The target is a DUF982 domain-containing protein from Rhodobacterales, or possibly one domain of it. The binder, an antibody Fv, sits against a helix rich in aromatic and basic residues and reaches the loops nearby.

Target sequence: MEIYWGEPMSFVISPEGEVKRFSTIEQAQYWLLRKWPVTDAARQSALGRLEAAMDCLGPVSEARRAFLHAACTAGFVPQEQAELPLAA

Starting antibody: VH: QVQLQQSGGGSVKPGGSLKLSCSASGFSIKDYLMSWVRQTPEKRLEWVASMYNSRLIFYPDTVKGRFTISRDTVKNIVYLQMSSLRSEDTAMYYCVRNNYRLDYWGQGTTVTVSS VL: DVLLTQTPLSLPVSLGEQASISCRSSQSINPESPSGTFEWYLQKPGQSPKLLIYKISNRASGVPDRFSGSGSGTDFTLKISRVEAEDLGIYYCFQDKEYHDTFGGGTKLEIK

Modelled complex:
């Protein structure tokens, strides 16, 4: 059973403008482990905070913040910074 | 120096069970996605399980409900519990570390399911 | 599920010849995206498989220059410019999409 961490976090992940939405802690963990383009301290911190949130040893808000930071250092662009959120 | 040492294979009749073990050295399994991949007698490779923690566990439909991946992070061992075995489960089973790629493979453990 | 279809299944070659192995995927793979995983593995006789190429065209550590990977969309190719005896074995293409790993059926590279 996946753990939803509030509103999905969306990022532009490629030069062509591909968007990835992260709705659960497990989705974020999988990408940090298998799909992450960098191996930096922000990635390791995000993995730690996500694990703590899964184990109910830390707040989901810290996991979200750490993941946002890791995504930014990986070169992903938060979608909410791009433009108005218009549904199709 | 990374090593994956496997054990626990053998022969079993259809419907039987086996538990495979994979002892890791040179790294901590809690930090990696660990996988099991099997090679059939026809030399086809099939992924059968992956695990990072108790919530990040994946199986293909072919083994879901019959196979269970687990681990002991104190002993640094990954397990594959296989139940309701069928003749098509006959294969060489590899324990594999996933670090963006399948970068280290164990030596393989043979499982034979026959009557 | 992404289906990978390799051709040929068996590839007999003479030493020093060029070899070319094809892999076609049922879904498009974008090499510029972190989501676009595509790899080649070699299993030499009596050994476990080993990583050869990652992200379509990048050679793994210790892999000689005679190996090259290419492709885009659904069509991918592994080339060996001059086959040596140590290159014999079974080659597999591989992808990972949405947690599900799949391998191609394999291509056995062998001496004529």
């Amino acid at each position: 059973m996946e753990i939803y961490w509030g509103e999905p976090m969306s990022f532009v992940i490629s030069p062509e403008g591909e968007v990835k939405r992260f709705s659960t802690i497990e989705q974020a963990q999988y990408w940090l482990l298998r799909k992450w383009p960098v191996t930096d301290a922000a990635r390791q911190s995000a993995l730690g905070r996500l694990e703590a949130a899964m184990d109910c040893l830390g707040p989901v808000s810290e996991a979200r913040r750490a993941f946002l930071h890791a995504a930014c250092t990986a070169g992903f662009v938060p979608q909410e910074q791009a433009e108005l959120p218009l549904a199709a | 120096q990374v090593q994956l040492q496997q054990s626990g294979g053998g022969s079993v009749k259809p419907g039987g069970s086996l538990k495979l073990s994979c002892s890791a050295s040179g790294f901590s399994i809690k930090d990696y996605l660990m996988s099991w991949v099997r090679q059939t007698p026809e030399k086809r490779l099939e992924w059968v399980a992956s695990m990072y923690n108790s919530r990040l566990i994946f199986y293909p439909d072919t083994v879901k409900g019959r196979f269970t991946i687990s681990r002991d992070t104190v002993k640094n061992i990954v397990y594959l519990q296989m139940s309701s075995l069928r003749s098509e489960d006959t294969a060489m089973y590899y324990c594999v570390r996933n670090n963006y790629r399948l970068d280290y493979w164990g030596q393989g453990t043979t499982v034979t399911v026959s009557s | 599920d992404v289906l990978l279809t390799q051709t040929p299944l068996s590839l007999p070659v003479s030493l020093g010849e060029q070899a070319s192995i094809s892999c076609r995927s049922s879904q498009s793979i974008n090499p510029e995206s972190p989501s676009g995983t595509f790899e080649w593995y070699l299993q030499k006789p009596g050994q476990s498989p080993k990583l050869l190429i990652y992200k379509i065209s990048n050679r793994a550590s210790g892999v000689p220059d005679r190996f090259s990977g290419s492709g885009s969309g659904t069509d991918f190719t592994l080339k060996i410019s001059r086959v040596e005896a140590e290159d014999l074995g079974i080659y597999y293409c591989f992808q990972d999409k949405e947690y599900h790993d799949t391998f191609g059926g394999g291509t056995k590279l062998e001496i004529k």

All structures and outcomes here are computed predictions, not measurements. Heavy- and light-chain residues carry H: and L:, unprefixed residues belong to the target, and numbering runs sequentially along each chain. Each variant is built on the incumbent, the best design so far, and compared with it.

## H:L56→M and L:Y99→F

H:L56 in CDR-H2 rests against E26, Q29 and Y30, and L:Y99 in CDR-L3 against Y30. Will H:L56→M with L:Y99→F let the binder engage the target more strongly?

No, predicted binding is far weaker. Methionine touches Q29 and L33, while phenylalanine touches Y30, L33 and R34. The antibody shifts, and H:Y52 and H:N53 lose Q29, which may explain the drop. Neither substitution is kept.

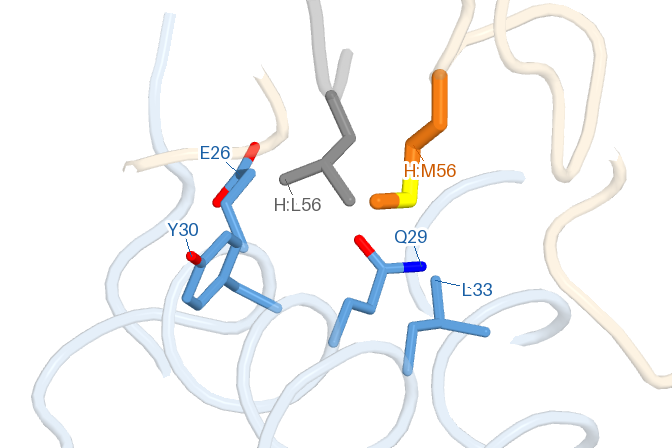
H:L56→M near E26, Q29, Y30 and L33, with the old side chain gray, the new one orange and target residues blue. Here and below, any dashes link polar atoms that lie close in one sampled model; only those that persist from model to model count as bonds in the text.

## H:Y100→L

H:Y100 in CDR-H3 lies against R34 and W36 and hydrogen-bonds to R43. Is H:Y100→L a gain-of-affinity substitution?

Yes, predicted affinity improves, and this variant becomes the incumbent. Leucine contacts all three residues and adds a backbone-to-backbone hydrogen bond with L33. The smaller nonpolar side chain probably lets the loop settle closer to the helix.

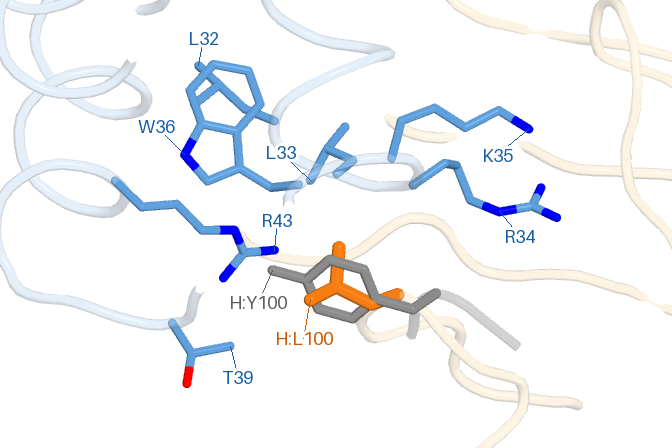
H:Y100→L with L33, R34, W36 and R43.

## L:D96→W

L:D96 in CDR-L3 hydrogen-bonds to Y30 and, through a backbone bond, K35, and forms salt bridges with R34 and K35. Is it true that L:D96→W weakens binding?

True, the variant is modelled as weaker. Tryptophan contacts R34 and bonds to its backbone, but loses Y30 and K35. Its bulky ring seems unable to replace a compact polar network.

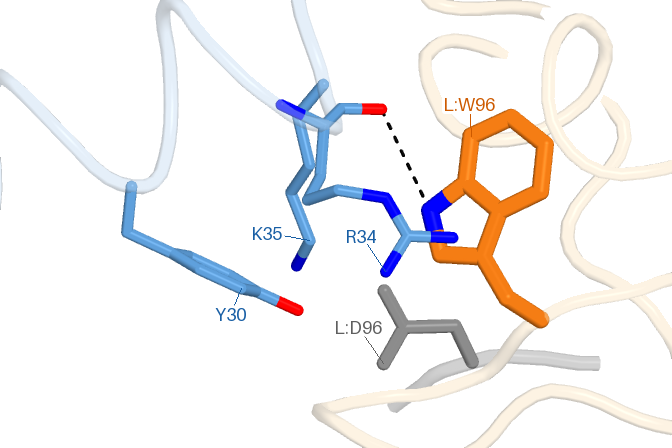
L:D96→W with Y30, R34 and K35.

## H:L100→E

H:L100 nestles against R34, W36 and R43, with its backbone bonded to L33. Do the H:L100→E variant and the incumbent bind about equally?

No, the variant is predicted to bind far worse. Glutamate keeps the backbone bond and forms a salt bridge with R43, but leucine's packing disappears. Nonpolar contact apparently matters more here than pairing charges.

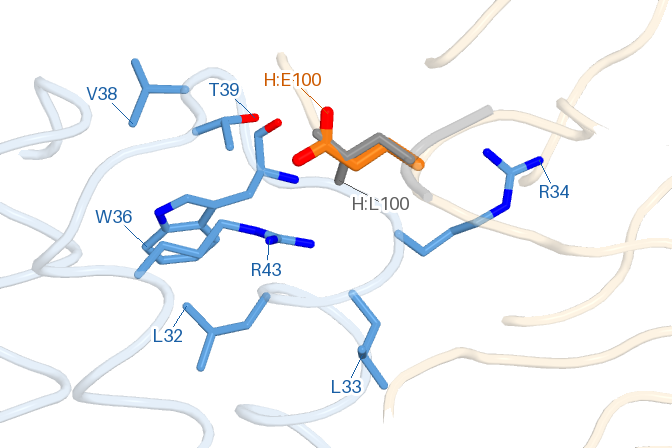
H:L100→E with L33, R34, W36 and R43.

## H:D31→I and H:L56→T

H:D31 in CDR-H1 only grazes L33, and H:L56 now leans on Q29 and Y30. Will H:D31→I with H:L56→T strengthen the interaction?

No, computed binding weakens. Isoleucine makes a backbone hydrogen bond with Q44, and threonine bonds to Q29. Losing leucine's packing, along with H:R55's contacts to M1, I3 and E26, may outweigh these gains, though neither substitution can be singled out.

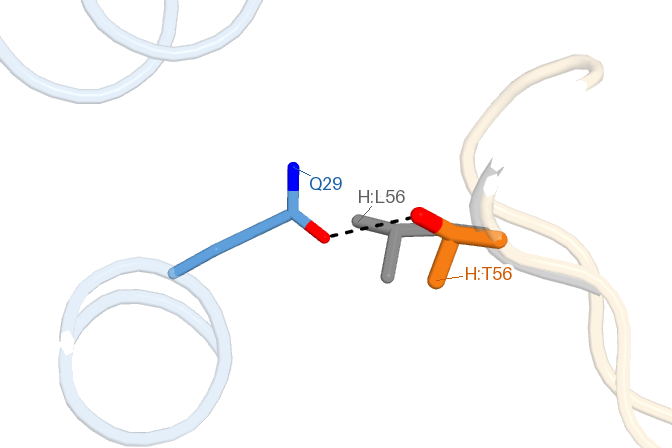
H:L56→T beside Q29, with the old binder laid onto the new pose.

## L:N30→L

L:N30 in CDR-L1 just brushes E16 and E18. Does L:N30→L raise affinity?

No, it lowers predicted affinity. Leucine finds no lasting contact, L:S33 loses its bond to E18, and L:S35 leaves W31. Asparagine may help position the loop beside this acidic patch.

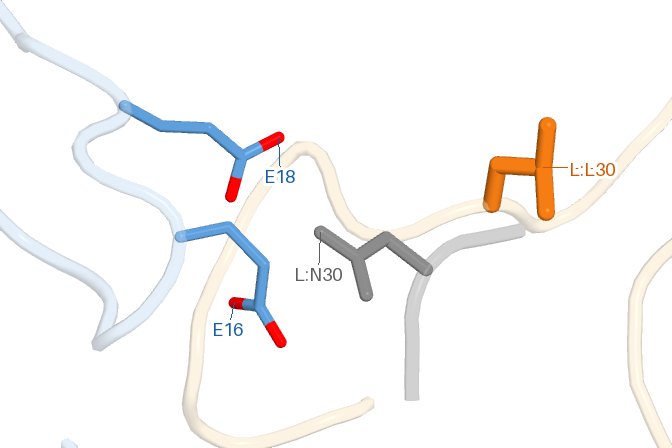
L:N30→L near E16 and E18.

## H:R55→D

H:R55 in CDR-H2 touches I3 and M54, bonds to the M1 backbone and forms a salt bridge with E26. Is it true that H:R55→D makes a weaker binder?

False, predicted binding barely shifts, and the incumbent stays. Aspartate still touches E26 and M54, despite sharing E26's negative charge. The salt bridge evidently contributes little, perhaps because water competes for it.

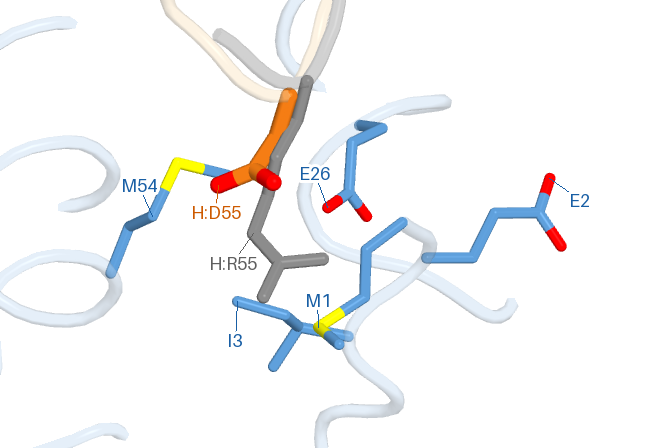
H:R55→D with M1, I3, E26 and M54.

## L:D101→T

L:D101 in CDR-L3 forms a salt bridge with R34. Does the L:D101→T variant bind about as well as the incumbent?

Yes, the two are predicted to bind about equally, so the incumbent remains. Threonine has no persistent target contact, and L:D96 loses its salt bridge to K35. R34 gains a backbone bond with H:L100, which may compensate.

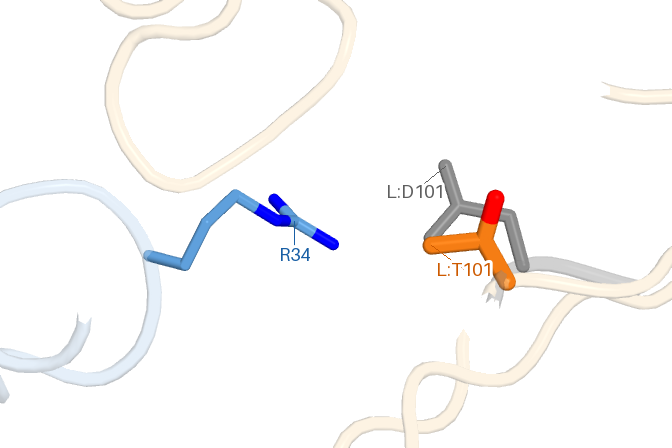
L:D101→T near R34.

## L:S33→F and L:Y99→F

L:S33 in CDR-L1 hydrogen-bonds to E18, and L:Y99 rests on Y30. Will L:S33→F with L:Y99→F tighten the antibody's hold?

No, the modelled hold is weaker. L:F99 again reaches Y30, L33 and R34, but L:F33 makes no stable contact. Losing the E18 bond is a plausible cause, although this pair cannot separate the two effects.

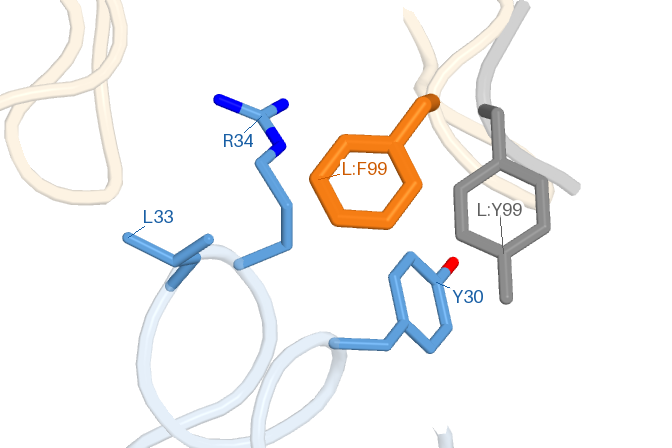
L:Y99→F with Y30, L33 and R34, with the old binder laid onto the new pose.

## L:S33→Y

The incumbent still has L:S33 bonded to E18. Does L:S33→Y, on its own, improve affinity?

No, predicted affinity falls. Tyrosine lies against I13, but its hydroxyl does not restore the E18 bond. Both aromatic replacements suggest that this position suits a short hydrogen-bond donor.

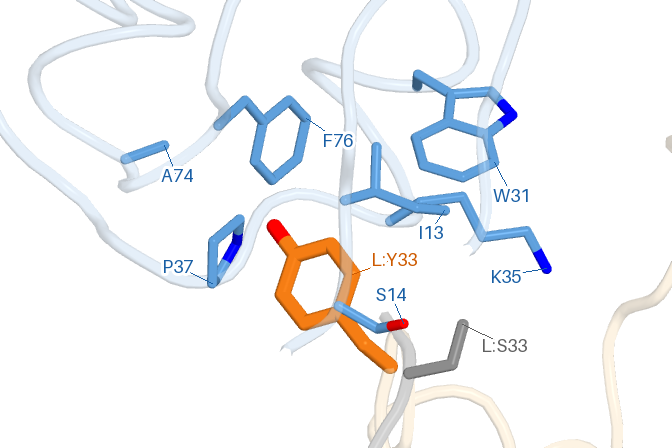
L:S33→Y with I13, W31 and F76.

## L:D96→N

L:D96 hydrogen-bonds to Y30 and pairs its charge with R34 and K35. Is it true that L:D96→N weakens binding?

False, the variant is predicted to bind more strongly and becomes the incumbent. Asparagine gives up the salt bridges but bonds to Y30 and K35 and still touches R34. Unlike tryptophan, it preserves aspartate's shape, and a neutral amide may cost less to pull out of water.

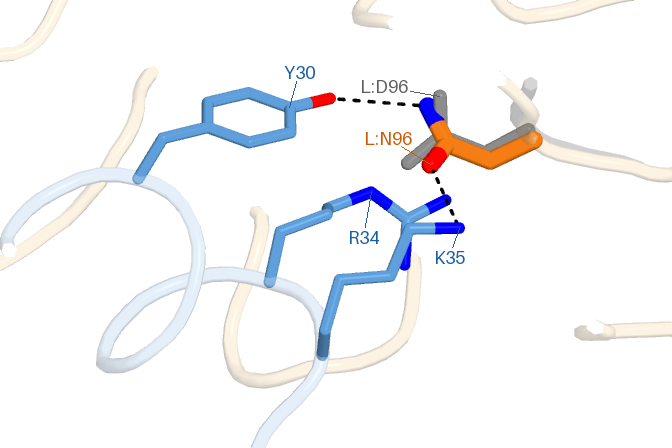
L:D96→N with Y30, R34 and K35.

## H:L33→V and H:Y52→I

H:L33 in CDR-H1 lightly touches Y30, L33 and R34. H:Y52 in CDR-H2 sits against L33 and hydrogen-bonds to E51. Does a variant with H:L33→V and H:Y52→I bind about as well as the incumbent?

No, it is computed to bind far worse. Valine contacts L33 and R34, while isoleucine touches Y30 and cannot bond to E51. Losing tyrosine's ring and hydroxyl is a likely cost, but valine may contribute too.

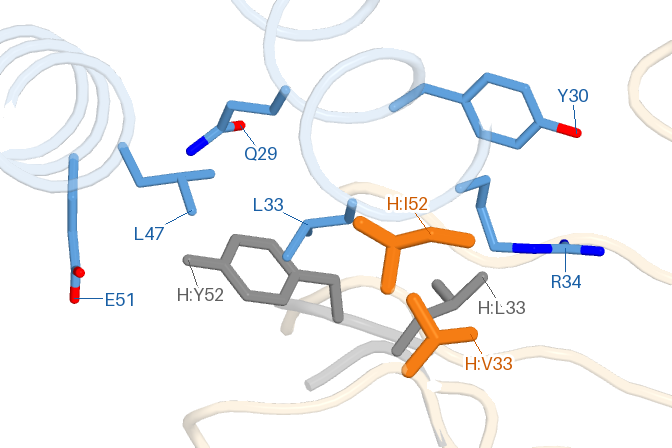
H:Y52→I and H:L33→V with Y30, L33, R34 and E51.

## H:D31→A

H:D31 makes only glancing contact with L33. Will H:D31→A let the binder engage more strongly?

No, the prediction is for weaker binding. Alanine has no consistent target contact, and the contacts do not explain the decline.

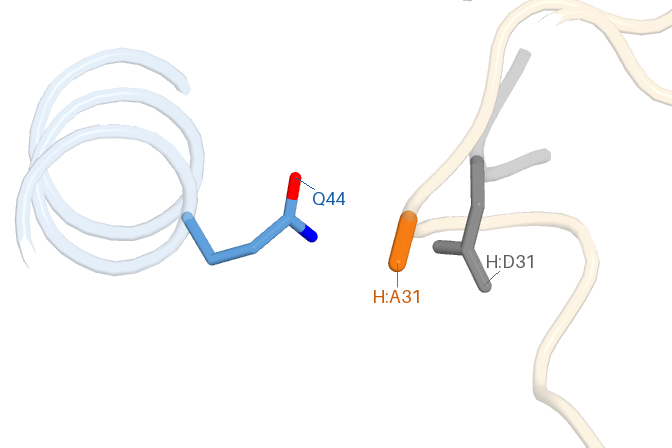
H:D31→A near Q44.

## L:E32→N and L:F94→A

L:E32 in CDR-L1 touches P15, and L:F94 in CDR-L3 lies against R34. Do L:E32→N and L:F94→A together bring a gain in affinity?

Yes, predicted affinity rises, and both pass into the new incumbent. Asparagine keeps P15 and bonds to E16. Alanine makes no steady contact, but L:E39 gains a salt bridge with R34, and H:L33 settles against Y30 and R34. Removing a negative charge near E16 and making room around R34 could each help, and the credit cannot be divided.

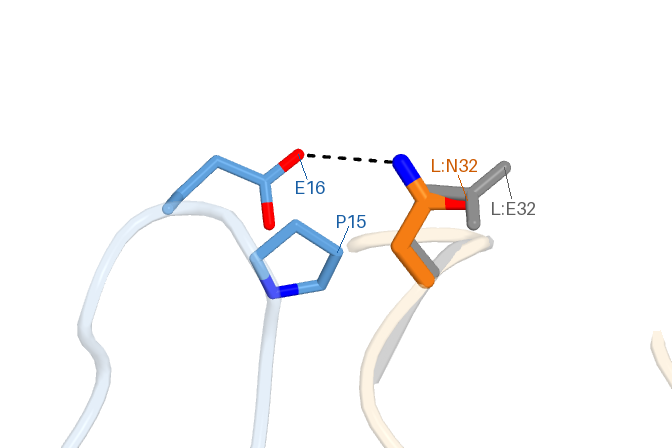
L:E32→N with P15 and E16.

## H:L100→V and L:P34→G

H:L100 contacts L33, R34 and W36, with backbone bonds to the first two. L:P34 in CDR-L1 sits against I13, W31 and F76. Is it true that H:L100→V with L:P34→G makes a weaker binder?

True, predicted binding is far weaker. Valine retains the backbone bonds and touches R34, W36 and T39. Glycine only skims proline's former partners, and L:N32 loses P15 and E16. A looser CDR-L1 is a plausible cause, though valine's share is unknown.

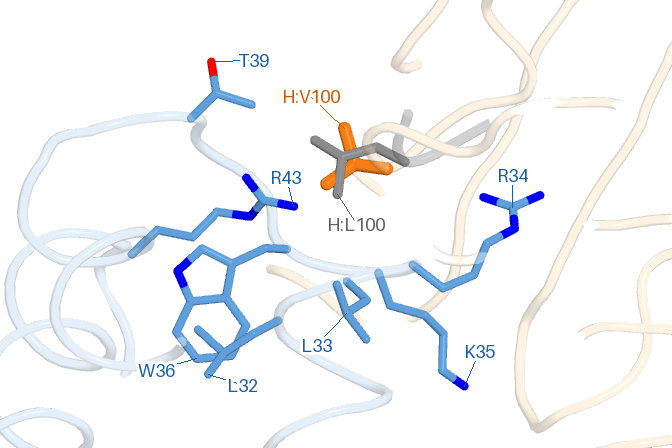
H:L100→V with L33, R34, W36 and T39.

## What the predictions favor

The best design carries H:Y100→L, L:D96→N, L:E32→N and L:F94→A. Its modelled interface is confident, and it is predicted to bind far better than the starting antibody.

Final antibody: VH: QVQLQQSGGGSVKPGGSLKLSCSASGFSIKDYLMSWVRQTPEKRLEWVASMYNSRLIFYPDTVKGRFTISRDTVKNIVYLQMSSLRSEDTAMYYCVRNNLRLDYWGQGTTVTVSS VL: DVLLTQTPLSLPVSLGEQASISCRSSQSINPNSPSGTFEWYLQKPGQSPKLLIYKISNRASGVPDRFSGSGSGTDFTLKISRVEAEDLGIYYCAQNKEYHDTFGGGTKLEIK

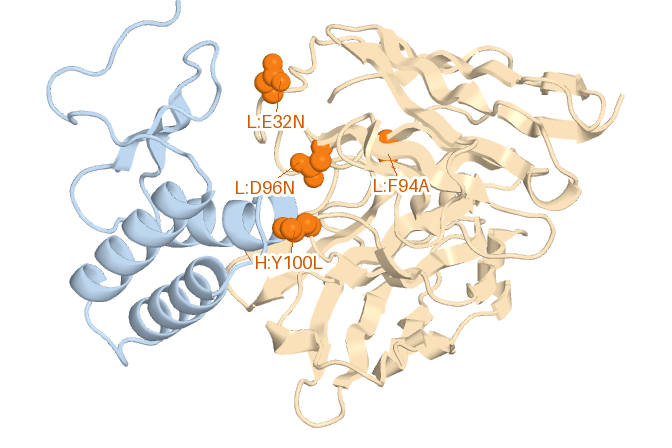
The final complex, with the target pale blue, the binder pale orange and the side chains that differ from the start as orange spheres.

The interface centers on the helix carrying Q29, Y30, L33, R34 and K35. The predictions favor leucine at H:100, packed against R34 and W36, over tyrosine or glutamate. At L:96 they favor a compact, neutral amide bonding to Y30 and K35 over aspartate or a large ring.

Beside E16 and E18, they favor small polar side chains, with asparagine at L:30 and serine at L:33, and disfavor leucine and aromatic rings at those respective positions. Asparagine at L:32 and alanine at L:94 are supported only as a pair. H:D31 is best left alone despite its slight contact. Paired substitutions suggest, less firmly, keeping H:Y52 and H:L56 against the helix and L:P34 against I13, W31 and F76.

The salt bridges from H:R55 and L:D101 each appear dispensable. Although the central site is basic, the predictions favor close fit and well-placed hydrogen bonds over added negative charge.